# Shaping a minibinder around a methionine

A methionine stood midway along a helix of the target, flanked by small and hydrophobic side chains, with acidic residues farther out. The target was a putative multicomponent oxygenase/reductase subunit for phenylacetic acid degradation from Hoeflea, or possibly one domain of it. The binder was a helical miniprotein of 64 residues.

Target sequence: MTTVSQSPTMSEGRDNGARNDVADFELARALEVASGVPDPEVPCVTVADLGILRSVTRDDAGLIVVRLTPTYSGCPAVIAIEMAVQSALLDADIEARIERVISPAWTTDWISEEGREKLRAYGIAPPVGSSGGRRAFFAEDVIACPRCGSAHTTKVSEFGSTACKAHYRCDDCAEPFDYFKCI

Starting binder: RRRRFRRFLRAFIRFAAKVKNREELEIALAVMRQRFERRASRREREVFRELIRRIIRRFRRRRR

In silico complex, binder last:
Amino acid sequence: MTTVSQSPTMSEGRDNGARNDVADFELARALEVASGVPDPEVPCVTVADLGILRSVTRDDAGLIVVRLTPTYSGCPAVIAIEMAVQSALLDADIEARIERVISPAWTTDWISEEGREKLRAYGIAPPVGSSGGRRAFFAEDVIACPRCGSAHTTKVSEFGSTACKAHYRCDDCAEPFDYFKCI
Amino acid sequence: RRRRFRRFLRAFIRFAAKVKNREELEIALAVMRQRFERRASRREREVFRELIRRIIRRFRRRRR
Repeated sequence: MTTVSQSPTMSEGRDNGARNDVADFELARALEVASGVPDPEVPCVTVADLGILRSVTRDDAGLIVVRLTPTYSGCPAVIAIEMAVQSALLDADIEARIERVISPAWTTDWISEEGREKLRAYGIAPPVGSSGGRRAFFAEDVIACPRCGSAHTTKVSEFGSTACKAHYRCDDCAEPFDYFKCI
Repeated sequence: RRRRFRRFLRAFIRFAAKVKNREELEIALAVMRQRFERRASRREREVFRELIRRIIRRFRRRRR
């Protein structure tokens, strides 16, 4: 709210029920804490960078609810993510519950540009061509080397350092790297 | 600190109830062990280990 929004003497304001939405200090702090949680499998990025963190709101009872969307259905790491967020909030003395949201499905469009740069700097190629689970195991997108940008890369193993990554090698600069897989 | 322990255990039990398969269970236990054993007293670690054994036994029975 950066424009004129208060009506100090108005008897019939348009915002008569939304007086302090942005003034909720604990809610804002919960958002900050949750946004800073590293992904347990790819700790160079946060759950906010990956677009896993969807919202932080209060429910009807006033309890803070943190909504997370896993990068694909059935990902077993989703439990680790939820527990990491719960743990960070507990460490900040914030009571909250974690809610898993599966619709709409996660998409690579939700990864922030900052998140993509962090992945590249860490030597992980960011996901390509993913949209609502579009990437299938037989899809053959070109995976660019995160160091030099070469499209001449070869999959060395379907499973890299974790199940959510594949192991690649750049044929031009000879650097090994992981590719952040979509489902 | 003891308030945090109780709150953390309650959260863990809720996450354990969500576990669908062995891979998710092992991930949850690893996360909990890492967090819990760094901060828990000796007695609290014993309580945690017994709870883990019970969760694993219950999970195995559901797979029969």

Every structure and binding effect described here was inferred by computation, and none was observed in an experiment. Each round edited the incumbent, the best binder so far, and compared the variant with it. At the outset, the binder's first two helices met over that methionine, target M83.

## The polar flanks

Round 1 made the edit A11N in the binder's first helix, where alanine had rested against target Q86. The predicted affinity of the variant trailed far behind the incumbent's. No reliable bound arrangement emerged. Asparagine is larger and more polar than alanine and less suited to a helix, so it may have crowded a close approach or unsettled the helix itself.

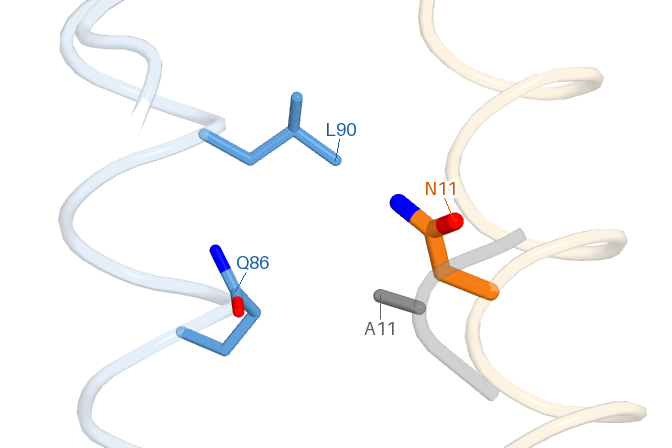
The A11N edit beside target Q86 and L90, with the old side chain in gray, the new one in orange and target residues in blue. Each close-up shows one of several predicted models, with close polar atoms joined by dashes; the text counts only contacts that most of the models share.

Round 2 tested R35M in the second helix. The arginine had formed a hydrogen bond to target S87 and a salt bridge with target D91. Against the incumbent, the variant roughly tied on predicted affinity and was set aside. Methionine packed against target M83 and S87, while binder R39 took over the hydrogen bond to S87 and binder I27 lost touch with target A80. The new packing and the substitute bond probably offset the losses.

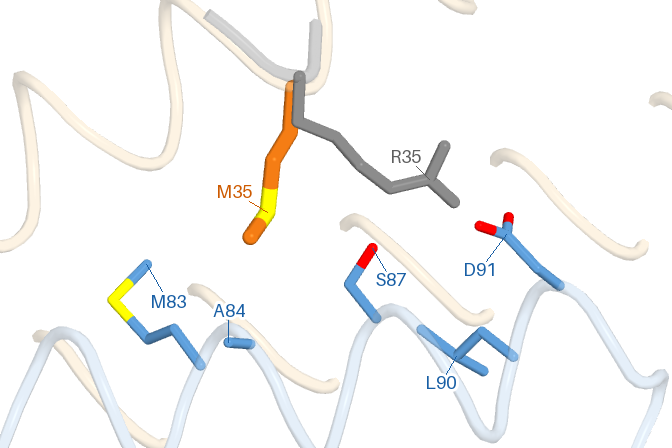
The R35M edit among target M83, A84, S87, L90 and D91.

Round 3 introduced K18S, replacing a first-helix lysine that had paired with target E82. In the prediction, the edit appeared to impair binding severely, and the binder could not be placed with confidence. Serine has neither the reach nor the charge to form that salt bridge, which suggested that a long, positive side chain mattered here.

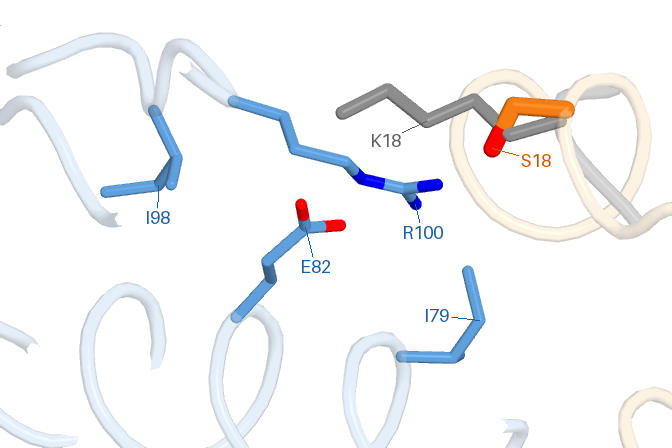
The K18S edit, overlaid on the incumbent's pose, near target I79, E82, I98 and R100.

## The edge near target P76

Round 4 combined E23K and E24P near the start of the second helix. Both glutamates had lain against target P76, and binder E24 also touched target I79. Following these edits, the target was expected to be bound far worse than by the incumbent. The variant had no dependable pose. A charge reversal could have disturbed local electrostatics and a proline could have distorted the backbone, but their effects could not be separated.

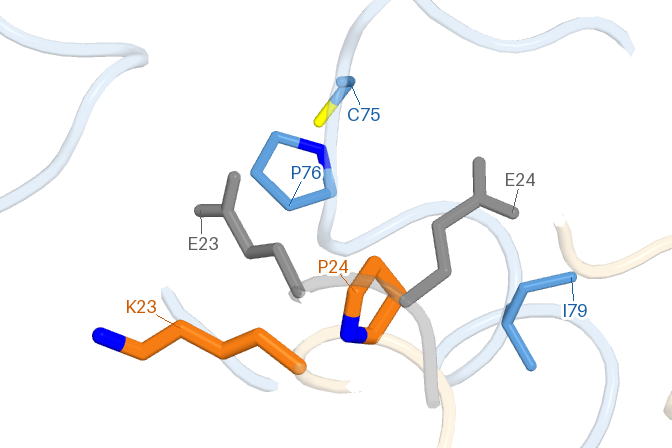
The E23K and E24P edits near target C75, P76 and I79.

Round 5 paired E24M with R39N. Binder E24 had touched target P76 and I79, while R39, in the loop after the second helix, had made a salt bridge with target D91. The computed binding outlook was strongly negative. Again, the complex was too uncertain to yield contacts. Losing the salt bridge was one plausible cause and losing the glutamate another, since E24 had also been replaced in round 4. Neither was tested alone.

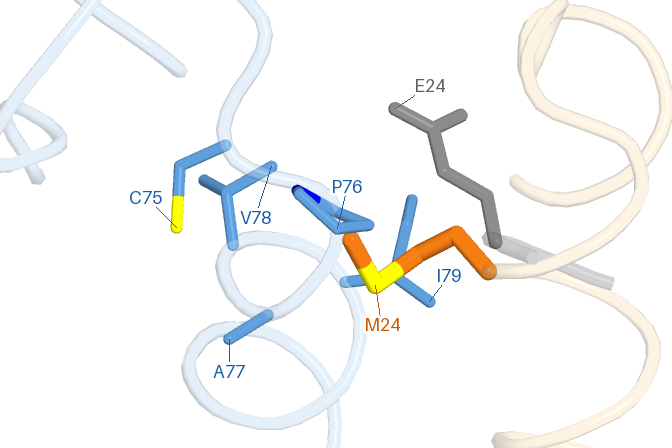
The E24M edit, overlaid on the incumbent's pose, beside target C75, P76, A77, V78 and I79.

## The first helix along target L90 and Q86

Round 6 made the edit R7K, at an arginine that had leaned on target L90. The modelled affinity about equalled that of the incumbent, which stayed in place. Lysine leaned on L90 too, presumably because both side chains offer a stretch of hydrocarbon beneath a positive tip.

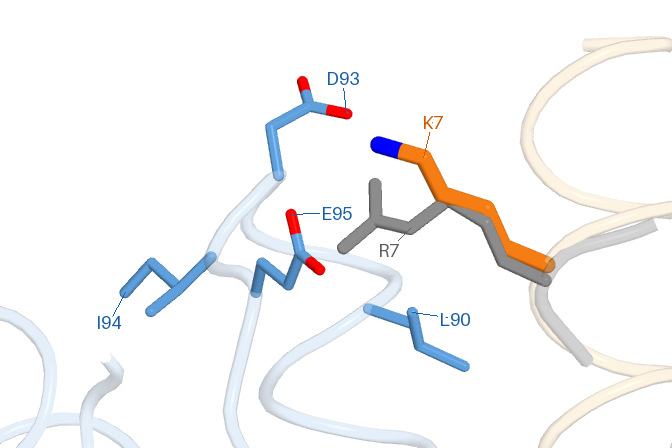
The R7K edit near target L90, D93, I94 and E95.

Round 7 brought together F8A and R42P. Binder F8 had packed against target S87 and L90, whereas R42, in the third helix, had no lasting contact with the target. The variant won on predicted affinity and became the incumbent, carrying both edits forward.

Alanine only grazed L90 and the proline stayed clear of the target, but binder F12 gained contacts with target Q86 and S87. Removing one ring may have let its neighbor settle onto the target helix. Proline might also have stiffened the start of the third helix, so neither edit could take sole credit.

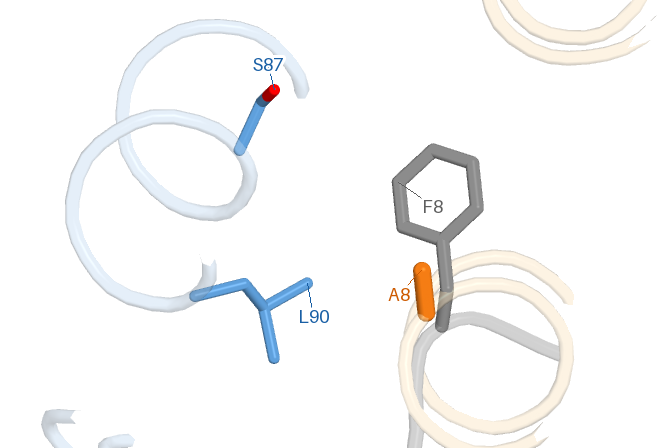
The F8A edit facing target S87 and L90.

Round 8 tested F12Y, adding a hydroxyl to a ring that now lay across target M83, Q86, S87 and L90. The edit appeared to impair modelled binding and was dropped. Tyrosine kept the M83 contact and formed a hydrogen bond to S87, but no longer packed against Q86 or L90. Binder R35 lost its own bond to S87, although binder K18 regained its salt bridge with target E82, a pairing that came and went between models. The hydroxyl seemed to have displaced an existing partner at the expense of broad ring packing.

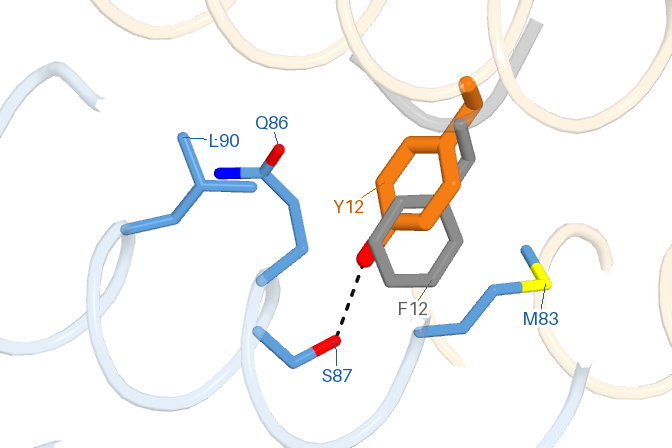
The F12Y edit over target M83, Q86, S87 and L90.

Round 9 introduced R7M. In the current incumbent, this arginine only brushed target D93. Following the edit, the target was predicted to be bound about as well as before, and the arginine was retained. Methionine spread over target L90, D93, I94 and E95. Binder R10 and R14 formed salt bridges with E95, and binder K18 with target E82, but binder F12 lost Q86 and S87. Gains at the rim may have been cancelled by looser packing at the center.

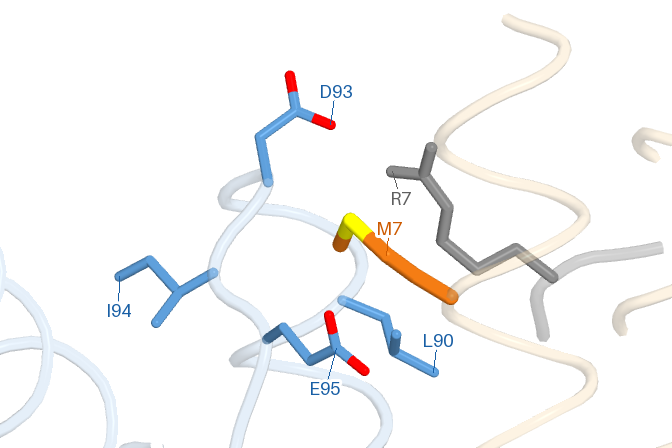
The R7M edit against target L90, D93, I94 and E95.

## Around target M83

Round 10 made the edit F15I in the first helix, where the ring had touched target I79, E82, M83, Q86 and I98. The computed binding outlook was positive, and the variant became the incumbent. Isoleucine kept those contacts apart from I98, while binder V19 reached target I79 and binder K18 paired with E82. A more compact hydrophobic side chain probably filled the site while letting its neighbors draw closer.

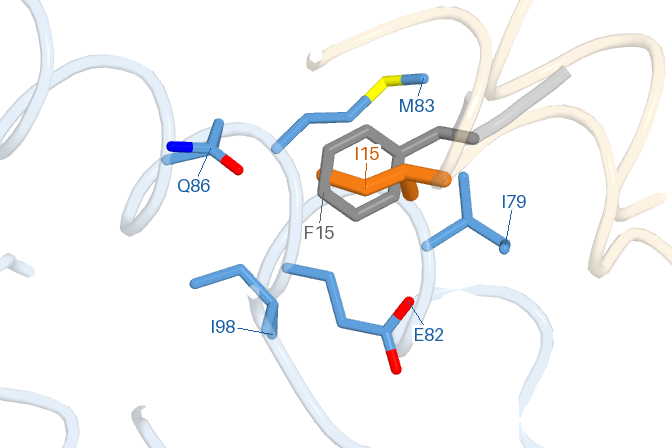
The F15I edit among target I79, E82, M83, Q86 and I98.

Round 11 tested M32E in the second helix, at a methionine that had packed against target M83. The predicted affinity fell far short of the incumbent's, and no credible complex was obtained. Glutamate would have pressed a negative charge against a nonpolar side chain. The cost of stripping water from that charge, whether at the interface or within the binder's own fold, was the likely cause.

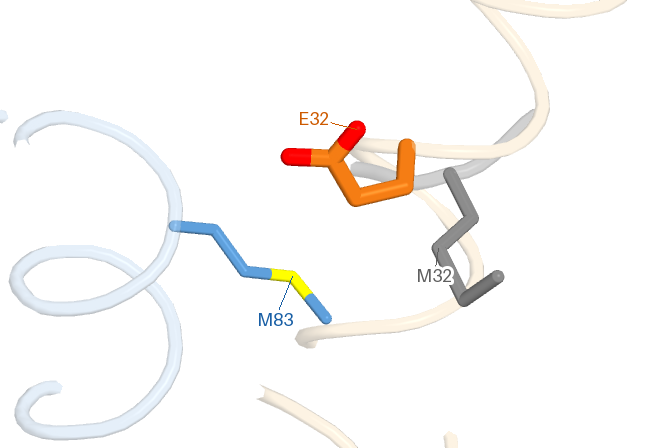
The M32E edit, overlaid on the incumbent's pose, next to target M83.

## The second helix and its surroundings

Round 12 introduced E46R, reversing the charge of a third-helix residue that made no regular contact with the target. The variant essentially tied with the incumbent on modelled affinity and was not kept. Arginine found no partner either, as expected for a position away from the interface. Binder I15 lost its contact with target I79, a shift with no evident link to the edit.

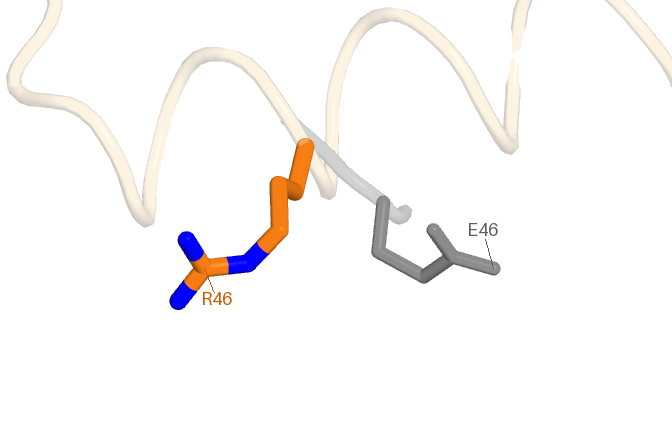
The E46R edit, with no target residue close enough to be drawn.

Round 13 made the edit R35Q. The arginine had packed against target S87, hydrogen-bonded to it and formed a salt bridge with target D91. The edit appeared to improve predicted binding, and this variant took over as the incumbent.

Glutamine packed against target S87 and L90 and made a hydrogen bond to D91. Binder F36 and R39 also reached L90, and binder R7 paired with target E95. In exchange, binder E23 and I27 left target P76, and binder K18 lost a hydrogen bond to the backbone of target I98. The shorter side chain apparently let the binder settle toward L90. Methionine, also uncharged, had merely tied in an earlier background, so glutamine's advantage may have lain in keeping a polar link to D91.

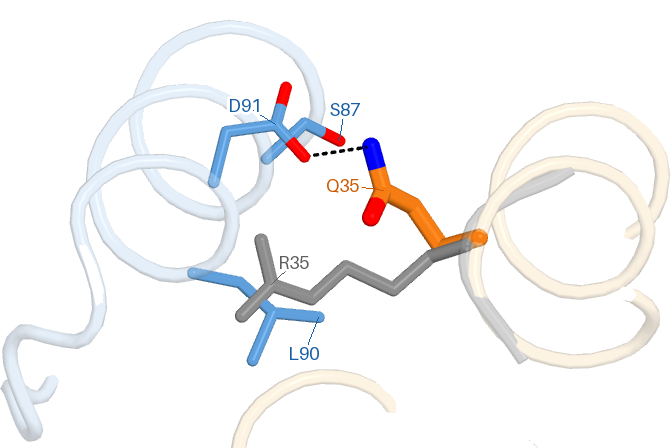
The R35Q edit beside target S87, L90 and D91, with the old binder laid onto the new pose.

Round 14 tested R38K in the loop after the second helix, where arginine had no persistent partner on the target. The target was expected to be bound about as well as by the incumbent, which therefore stood. Lysine likewise stayed unengaged, and preserving the charge probably left little else to change.

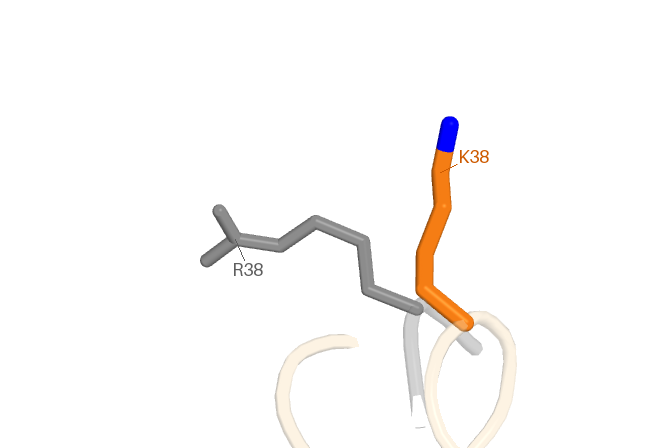
The R38K edit, with no target residue near enough to appear.

Round 15 introduced V31Y, at a second-helix valine that had touched target M83. The computed binding outlook was close to neutral, so valine was retained. Tyrosine covered target A80 and A84 as well as M83. These small alanines seemed to leave room for a ring without rewarding the extra contact.

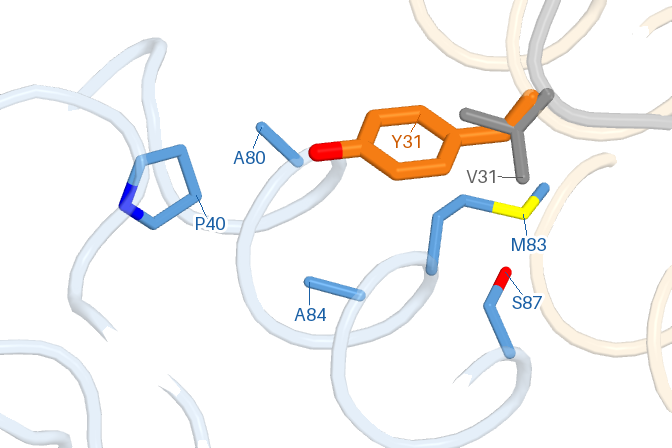
The V31Y edit near target P40, A80, M83, A84 and S87.

## What the target asked of a binder

The best design overall was the incumbent established in round 13, carrying F8A, F15I, R35Q and R42P. It was predicted to bind far better than the starting binder, with a confidently modelled interface.

Final binder: RRRRFRRALRAFIRIAAKVKNREELEIALAVMRQQFERRASPREREVFRELIRRIIRRFRRRRR

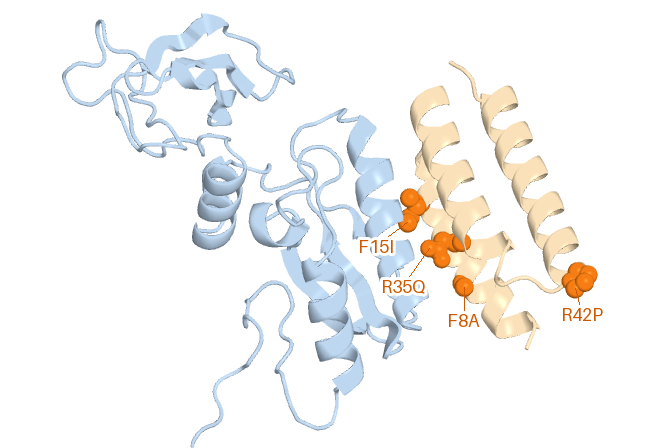
The final complex, with the target in pale blue, the binder in pale orange and side chains that differ from the start as orange spheres.

The predictions favored a hydrophobic enclosure for target M83, built from binder F12, I15, V31 and M32. Fit seemed to count for more than size: phenylalanine was preferred to tyrosine at binder position 12 and isoleucine to phenylalanine at 15, while 31 accepted either valine or tyrosine. Binder position 11 favored alanine over asparagine, and alanine served at 8, although it was only tested together with R42P.

Around this center, the models favored a lysine at binder position 18 for target E82, despite the like charge of target R100 nearby. At the other end, they favored a neutral hydrogen-bond donor at binder position 35 and retained R39, both engaging target D91 and joining binder F36 against target L90. Binder positions 7, 38 and 46 tolerated the replacements tried.

The predictions argued against a negative charge at binder position 32, a short side chain at 18, and new polar groups at 11 or 12. With less certainty, they also favored leaving binder E23, E24 and R39 intact, since these were only edited in pairs.